User: What catches the eye in this patch of the replication terminator protein from Thomasclavelia is a glutamate, held on a helix among several lysines. I want to know what a binder needs here.
Target sequence: MKMEAKYTRSILDINNGSIVKLIDEELKKVMVNMFDEGTDDKARTLTVKLTFIPKNDKKEMSVKPVITSKLSPKKSEEIHLFNQVQYDKDTGEVTGFRLQEFTGVVAGQLDLSGDVAEPTQPVCIEIKPKEK
Starting binder, a minibinder of 87 residues: SLVEVAKYRDSDGIYHIEITVDGVLVASGSFYDEDDAVDTMLEMLAEMIEEEENPVNRELLRMLADEFLRQARQGKKRIRVRVRINN

Folding the sequences together gives this model.
């Protein structure tokens, strides 16, 4: 059996991307707040907490994700992105955002490894207006 | 200042918590587990109480946290509780 090919997955990819789904839900809240003209220009924080709980004599484990956000004036290291706001052409309402990295290769959310250099799609965030 | 805390579950089954102050979202969280949502809200409120310098406001925030917990223990699917503090 040949195992030299890298069959690794990000912890973020497990369970059909359920962790990423939570992150994206919180990211929507961050982005909506950032585009609200009534809020300040201070840094917003999104926190990902993964708790690993051993099970069955440590032969198994569970992973419990908790994603939170807060508006914080704390400065932190920044990652710069281009943002394109998406609008409904009939109503003018914001329907989403497109986030693009500053890279020579458009890497997705994950990887700048030397072995896999694939152009990546932007991070696309859709907002579902449920209210009228 | 009007402080509002909320817990709700969306159509995807994700639990959300939110704290707003005068209509501005200042903290939130997303969870698959409702107990995690409740515990995290209480942790956020405890931090807010500890940072509050005015003893009257601290007590008002404790009352907010107590009412949130009371409704959570009753199994309410949607919680929205508010208090007005002096600032």
């Amino acid at each position: 059996m040949k195992m030299e090919a890298k069959y690794t997955r990000s912890i973020l990819d497990i369970n059909n991307g359920s962790i990423v789904k939570l992150i994206d839900e919180e990211l929507k809240k961050v982005m909506v707040n950032m585009f609200d003209e009534g809020t300040d220009d201070k840094a917003r924080t999104l926190t990902v907490k993964l708790t690993f709980i051993p099970k069955n004599d440590k032969k198994e484990m569970s992973v419990k994700p908790v994603i939170t956000s807060k508006l914080s004036p704390k400065k932190s290291e920044e990652i710069h992105l281009f943002n394109q706001v998406q609008y409904d052409k009939d109503t003018g309402e914001v329907t989403g955002f497109r986030l693009q990295e500053f890279t020579g290769v458009v890497a997705g959310q994950l990887d700048l490894s030397g072995d896999v250099a694939e152009p990546t799609q932007p991070v696309c965030i859709e907002i579902k207006p449920k209210e009228k | 200042s009007l402080v509002e805390v909320a817990k709700y579950r969306d159509s995807d089954g994700i639990y959300h918590i939110e704290i707003t102050v005068d209509g501005v979202l200042v903290a939130s969280g997303s969870f698959y587990d409702e107990d995690d949502a409740v515990d995290t809200m209480l942790e956020m409120l405890a931090e807010m109480i500890e940072e509050e310098e005015n003893p009257v406001n601290r007590e008002l925030l404790r009352m907010l946290a107590d009412e949130f917990l009371r409704q959570a223990r009753q199994g309410k699917k949607r919680i929205r509780v508010r208090v007005r503090i002096n600032n």
That glutamate is the target's Glu26, with Lys21, Lys29 and, across on a strand, Lys64 and Lys70 around it. The same strand carries Val66 and Ile67. What are the answers based on?

Expert: On computation alone: the structures are models, and whether a mutation helps, hurts or leaves binding as it was is also a computed judgement, not a measurement. The starting design is the first reference, and it has no confidently predicted pose, so its contacts can't be described. Each candidate is compared with the reference of the moment, which changes only when a candidate beats it.

User: Start with the binder's first helix. Met44 is greasy and flexible; M44N makes it short and polar. What happens?

Expert: Predicted affinity is lower, so the reference keeps Met44. Neither version has a confident pose, so no contact can be blamed. Losing a hydrophobic side chain may matter, but whether it would face the target or the binder's own core is unclear here.

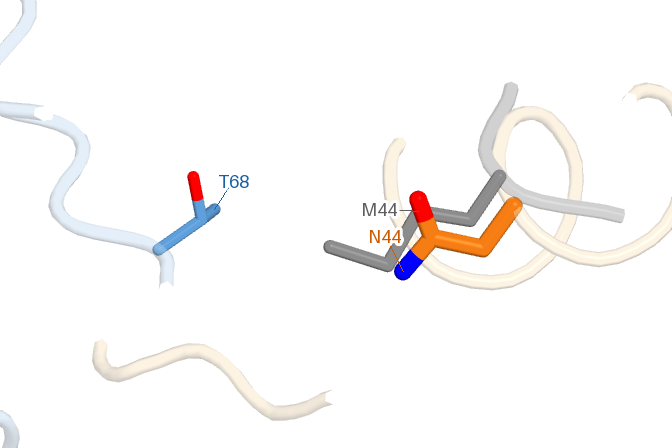
Close-up of M44N, with the old side chain gray, the new one orange and the target's Thr68 blue. Each close-up shows one of several predicted models, with close polar atoms joined by dashes; the description keeps to bonds found in a majority of the models.

User: Asp36 is on the same helix. D36E keeps the negative charge and adds length. Does the extra reach matter?

Expert: Predicted affinity is about the same, and the reference stays as it is. With no confident pose before or after, the contacts are silent. The result is at least consistent with the charge being kept.

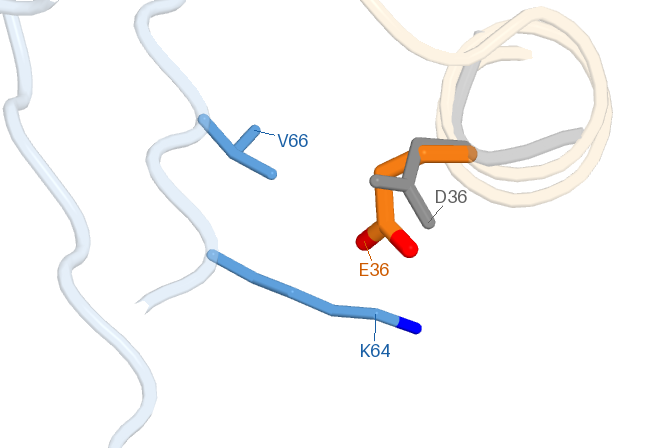
Close-up of D36E, with the target's Lys64 and Val66.

User: Now the binder's third strand. Ser28 is small and polar, and S28Y puts a large aromatic ring there. How does that candidate do?

Expert: It does worse: predicted affinity drops, and Ser28 stays in the reference. Again there is no confident pose for either version. A ring is much bulkier than serine, so crowding is a possible cause, though the models can't confirm it.

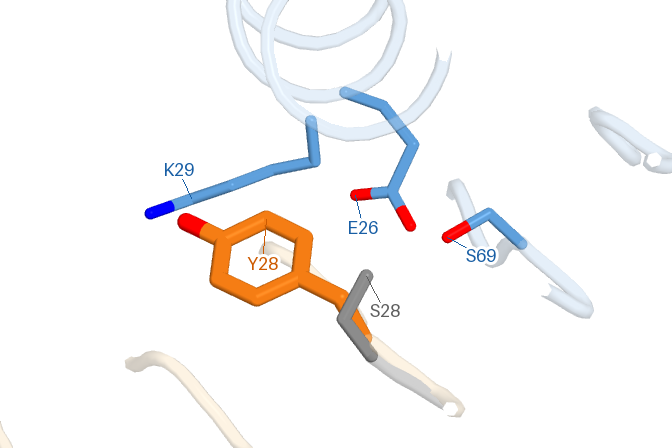
Close-up of S28Y, with the target's Glu26, Lys29 and Ser69.

User: Phe31 is further along that strand. F31M swaps a rigid ring for a flexible, still hydrophobic chain. What is the effect?

Expert: Predicted affinity is much higher, and F31M enters the reference. The interface can now be described: Met31 rests against the target's Val66. Phe31 had no confident pose, so there is no earlier contact to set beside it. A likely reason is that methionine stays hydrophobic while adapting its shape more easily than a ring.

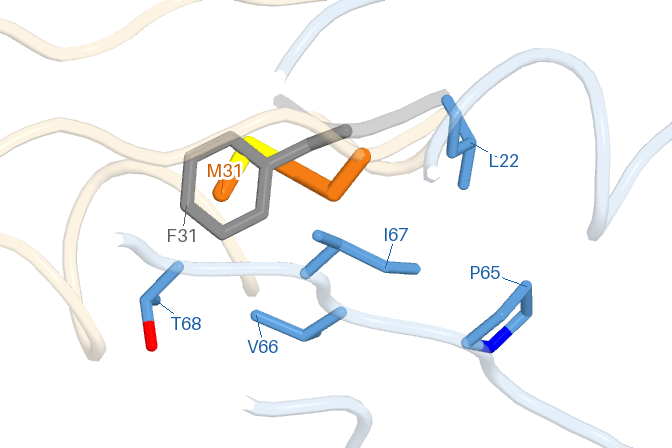
Close-up of F31M, with the target's Leu22, Pro65, Val66, Ile67 and Thr68.

User: With Met31 in place, consider Ala27, also on the third strand. A27R brings a long, positively charged side chain close to the target's Lys70. Is that a problem?

Expert: Predicted affinity is higher, and A27R is carried forward too. Ala27 makes only slight contact with the target's Ser69, whereas Arg27 lies along Lys70. Two positive charges close together should repel, so the gain probably comes from the longer side chain covering more surface, in spite of the charge.

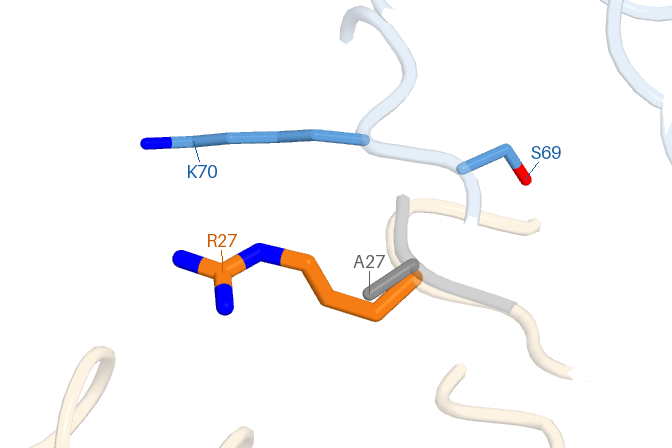
Close-up of A27R, with the target's Ser69 and Lys70.

User: Val56 is on the binder's second helix. V56E replaces a hydrophobic residue with an acid. Does a target this rich in lysine respond?

Expert: Hardly: predicted affinity is level with the reference, which keeps Val56. Neither Val56 nor Glu56 holds a steady contact with the target. An added negative charge probably counts for little when it has no steady partner.

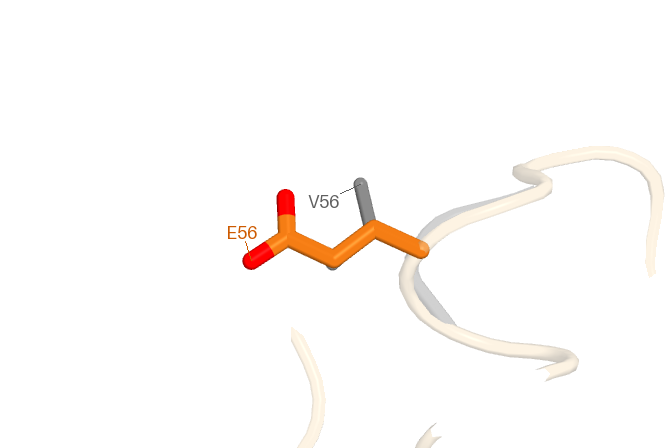
Close-up of V56E, where no target residue is near enough to be shown.

User: Back to the third strand and Glu26. Ser30 hydrogen-bonds to that glutamate through both its backbone and its side chain. S30A removes the hydroxyl. What is lost?

Expert: In predicted affinity, nothing clear; the candidate matches the reference, and Ser30 stays. Both hydrogen bonds to Glu26 disappear from the model, but Ala30 still touches Glu26 and keeps its backbone pairing with the target's Ile67. Elsewhere, the binder's Glu18 gains a salt bridge with the target's Lys29, which may offset part of the loss.

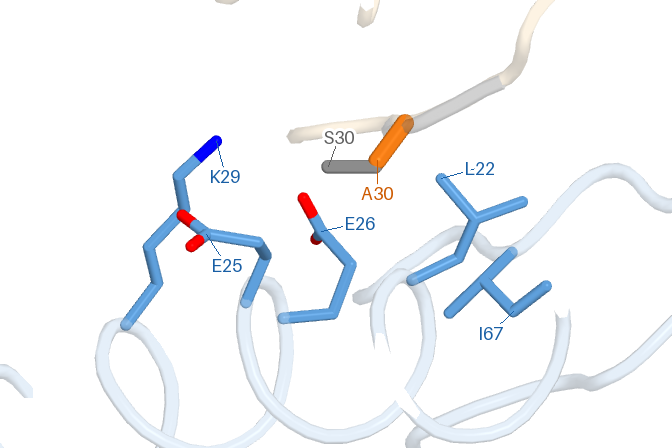
Close-up of S30A, with the target's Leu22, Glu25, Glu26, Lys29 and Ile67.

User: Take Glu18 itself, then, on the second strand. In the reference it only grazes the target's Lys29. E18D keeps the charge on a shorter side chain. Does it change the contact?

Expert: Predicted affinity doesn't move, even though the contact does: Asp18 forms a salt bridge with Lys29. The reference keeps Glu18. One explanation is that this bridge sits at an exposed edge, where water weakens the attraction between charges, so it adds little.

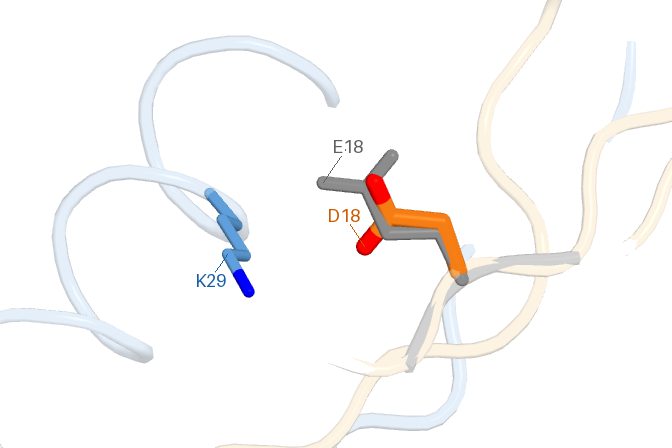
Close-up of E18D, with the target's Lys29.

User: Asp36 can now be seen in the model, in a salt bridge with the target's Lys64 and against Val66. D36W gives up the charge for a large aromatic surface. Which does the site prefer?

Expert: Neither, as far as the predictions show: affinity is computed to be about equal, and Asp36 remains. Trp36 covers Lys64, Pro65 and Val66, but its own salt bridge is gone, and so is the one between the binder's Asp33 and Lys64. The wider hydrophobic contact may roughly pay for the lost charge pairs.

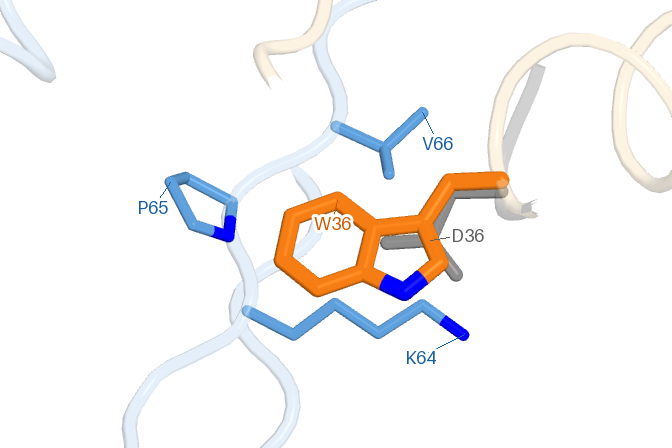
Close-up of D36W, with the target's Lys64, Pro65 and Val66.

User: Glu51, near the end of the first helix, has a salt bridge with the target's Lys70. E51V removes the charge and leaves a compact hydrophobic side chain. How costly is that?

Expert: Not noticeably. Predicted affinity stays about where it was, and the reference retains Glu51. Val51 has no steady contact with the target, so the bridge to Lys70 is lost without replacement. It seems to contribute little, perhaps because it is open to water.

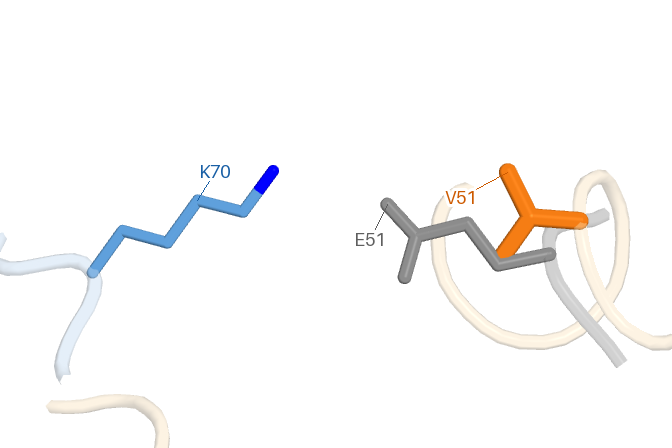
Close-up of E51V, with the target's Lys70.

User: Tyr32 is in the loop after the third strand. Its side chain hydrogen-bonds to the backbone of the target's Ser18 and covers Ser18 and Leu22. Y32T keeps a hydroxyl but drops the ring. Is the hydroxyl enough?

Expert: It isn't, by these predictions: affinity is lower, and Tyr32 stays. Thr32 leaves Ser18 and Leu22 and touches the target's Pro65 instead. The binder's Asp12 and Ile14 also lose their contacts with Lys21, including Asp12's salt bridge. The small side chain probably can't cover what the ring covered, though the losses around Lys21 may share the blame.

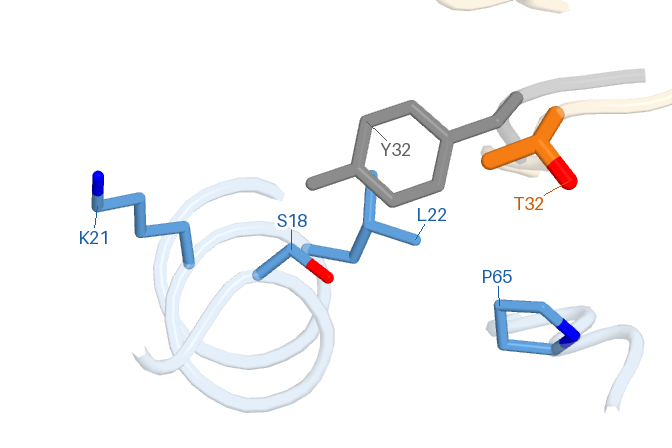
Close-up of Y32T, with the target's Ser18, Lys21, Leu22 and Pro65.

User: Gly29 is in the middle of the third strand, lightly touching the target's Glu26, Lys29, Ile67 and Thr68. G29V adds a branched hydrophobic side chain. Does it fill useful space?

Expert: Predicted affinity is much lower, so Gly29 stays. Val29 does gain contact with Thr68, but the surroundings shift: Asp33 loses its salt bridge with Lys64, Asp36 leaves Val66, and Asp12 comes near Glu25, a clash of like charges. The likely cause is that there is little room for a side chain here.

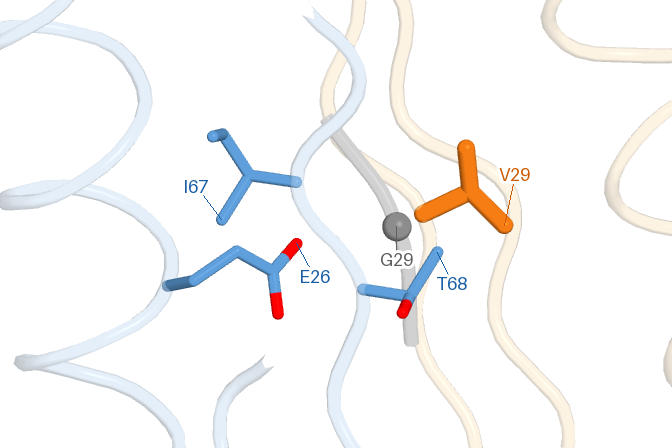
Close-up of G29V, with the target's Glu26, Ile67 and Thr68.

User: Leu25 begins the same strand. It touches the target's Lys29 and Leu71, and its backbone hydrogen-bonds to Asn33. L25I only moves the branch closer to the backbone. Can so small a change register?

Expert: It can: predicted affinity is higher, and L25I joins the reference. The contacts don't clearly explain why. Ile25 keeps Leu71 but loses Lys29 and the bond to Asn33. Glu18 gains a salt bridge with Lys29, while His16 loses its hydrogen bond to that lysine and Val24 its contact with Pro73.

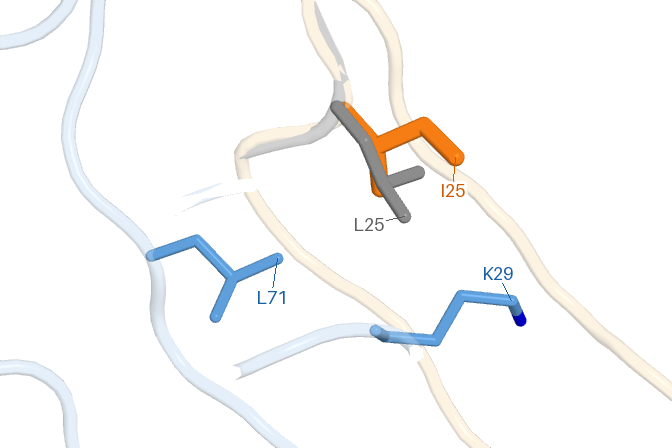
Close-up of L25I, with the target's Lys29 and Leu71.

User: In this reference, Gly29 makes a backbone hydrogen bond to the target's Glu26. What does G29E do, with its long, charged side chain?

Expert: Predicted affinity falls sharply, and glycine is kept. The candidate has no confident pose, so its contacts can't be read. Bulk is again a likely problem, as with valine, and a negative charge near Glu26 could add repulsion.

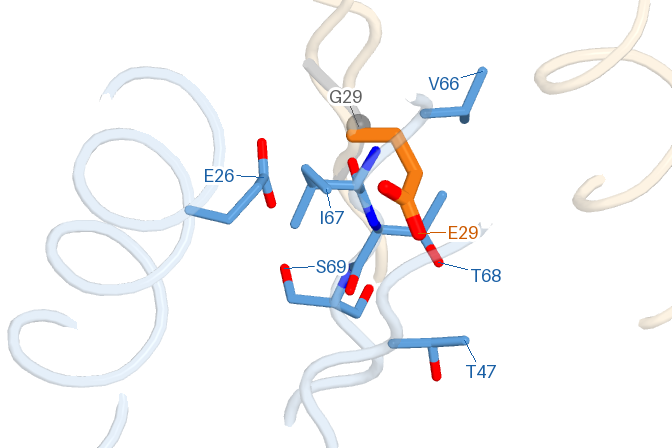
Close-up of G29E, laid onto the earlier design's pose, with the target's Glu26, Thr47, Val66, Ile67, Thr68 and Ser69.

User: M31F puts the original phenylalanine back at position 31, now alongside Arg27 and Ile25. Does the ring suit this background?

Expert: No; predicted affinity is much lower, and Met31 stays. Phe31 still rests on Val66, so that contact doesn't explain the fall. Around it, Glu18 loses its salt bridge with Lys29, while His16 regains a hydrogen bond to Lys29 and Ile25 a backbone one to Asn33. A rigid ring may simply fit less well than methionine.

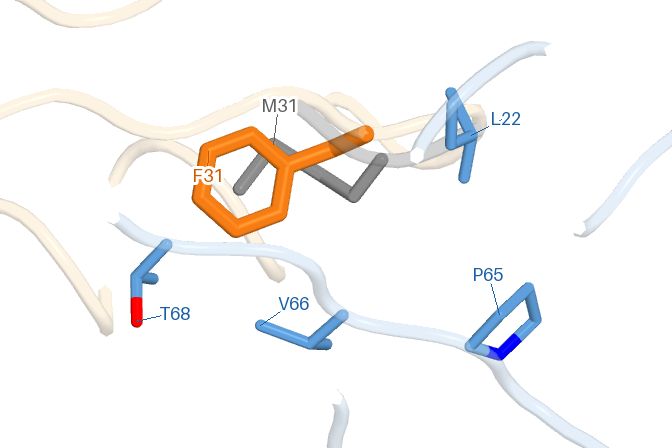
Close-up of M31F, with the target's Leu22, Pro65, Val66 and Thr68.

User: And E51L, which trades the charge at Glu51 for a larger hydrophobic side chain than valine?

Expert: Predicted affinity is essentially unchanged, and Glu51 stays. Leu51 finds no steady contact, and the salt bridge with Lys70 goes. Val24 gains contact with Pro73 and Asp33 with Lys64. As with valine, losing the charge costs little, probably because the bridge is weak.

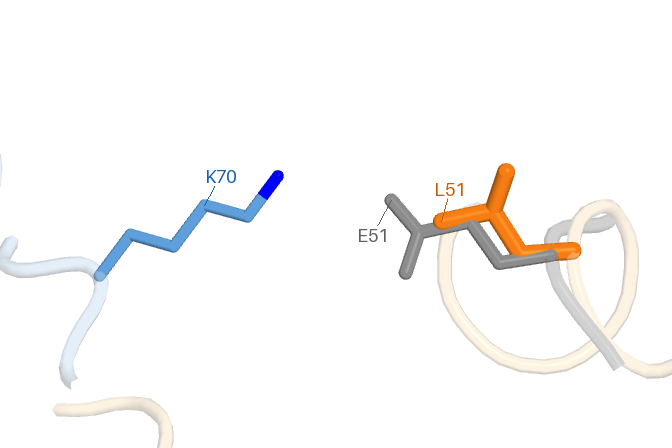
Close-up of E51L, with the target's Lys70.

User: Which design is the overall best?

Expert: The reference carrying F31M, A27R and L25I. Its predicted affinity is far higher than the starting design's, and its modelled interface is confident.
Final sequence: SLVEVAKYRDSDGIYHIEITVDGVIVRSGSMYDEDDAVDTMLEMLAEMIEEEENPVNRELLRMLADEFLRQARQGKKRIRVRVRINN

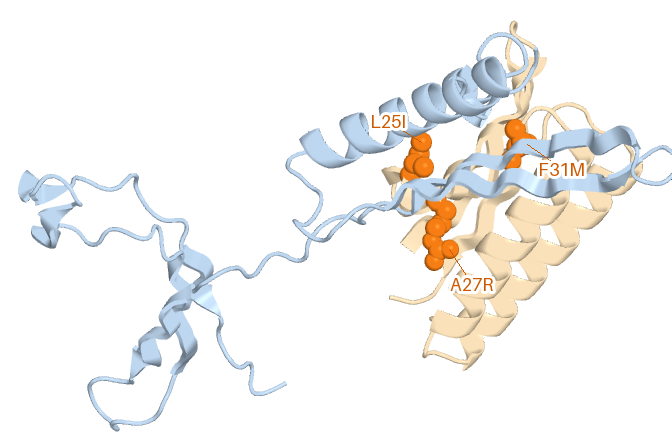
The whole final complex, with the target pale blue, the binder pale orange and the side chains that differ from the start as orange spheres.

User: So what does this target want from a binder?

Expert: The predictions favor a strand laid along the target's own. Binder residues Val26, Ser28 and Ser30 pair through their backbones with Leu71, Ser69 and Ile67. Within that strand, position 29 should stay glycine, since both valine and glutamate cost a great deal. Position 31 favors flexible, hydrophobic methionine over phenylalanine, in both directions of the swap. Position 25 favors isoleucine over leucine, for reasons the contacts leave open, and position 27 favors a long arginine over alanine, even beside Lys70.

Next to the strand, Tyr32 should keep its large ring over Ser18 and Leu22; threonine is too little.

Acids suit the lysines: Asp12 pairs with Lys21, Glu18 with Lys29, Asp33 and Asp36 with Lys64, and Glu51 with Lys70. But single bridges look replaceable. Position 51 tolerates valine or leucine, and position 36 tolerates tryptophan. Serine's hydroxyl at position 30 also appears dispensable.

What to avoid is bulk at position 29, a rigid ring at 31 and a small side chain at 32. Tyrosine at 28 and asparagine at 44 also look unfavorable, but less certainly, because both were judged without a confident pose.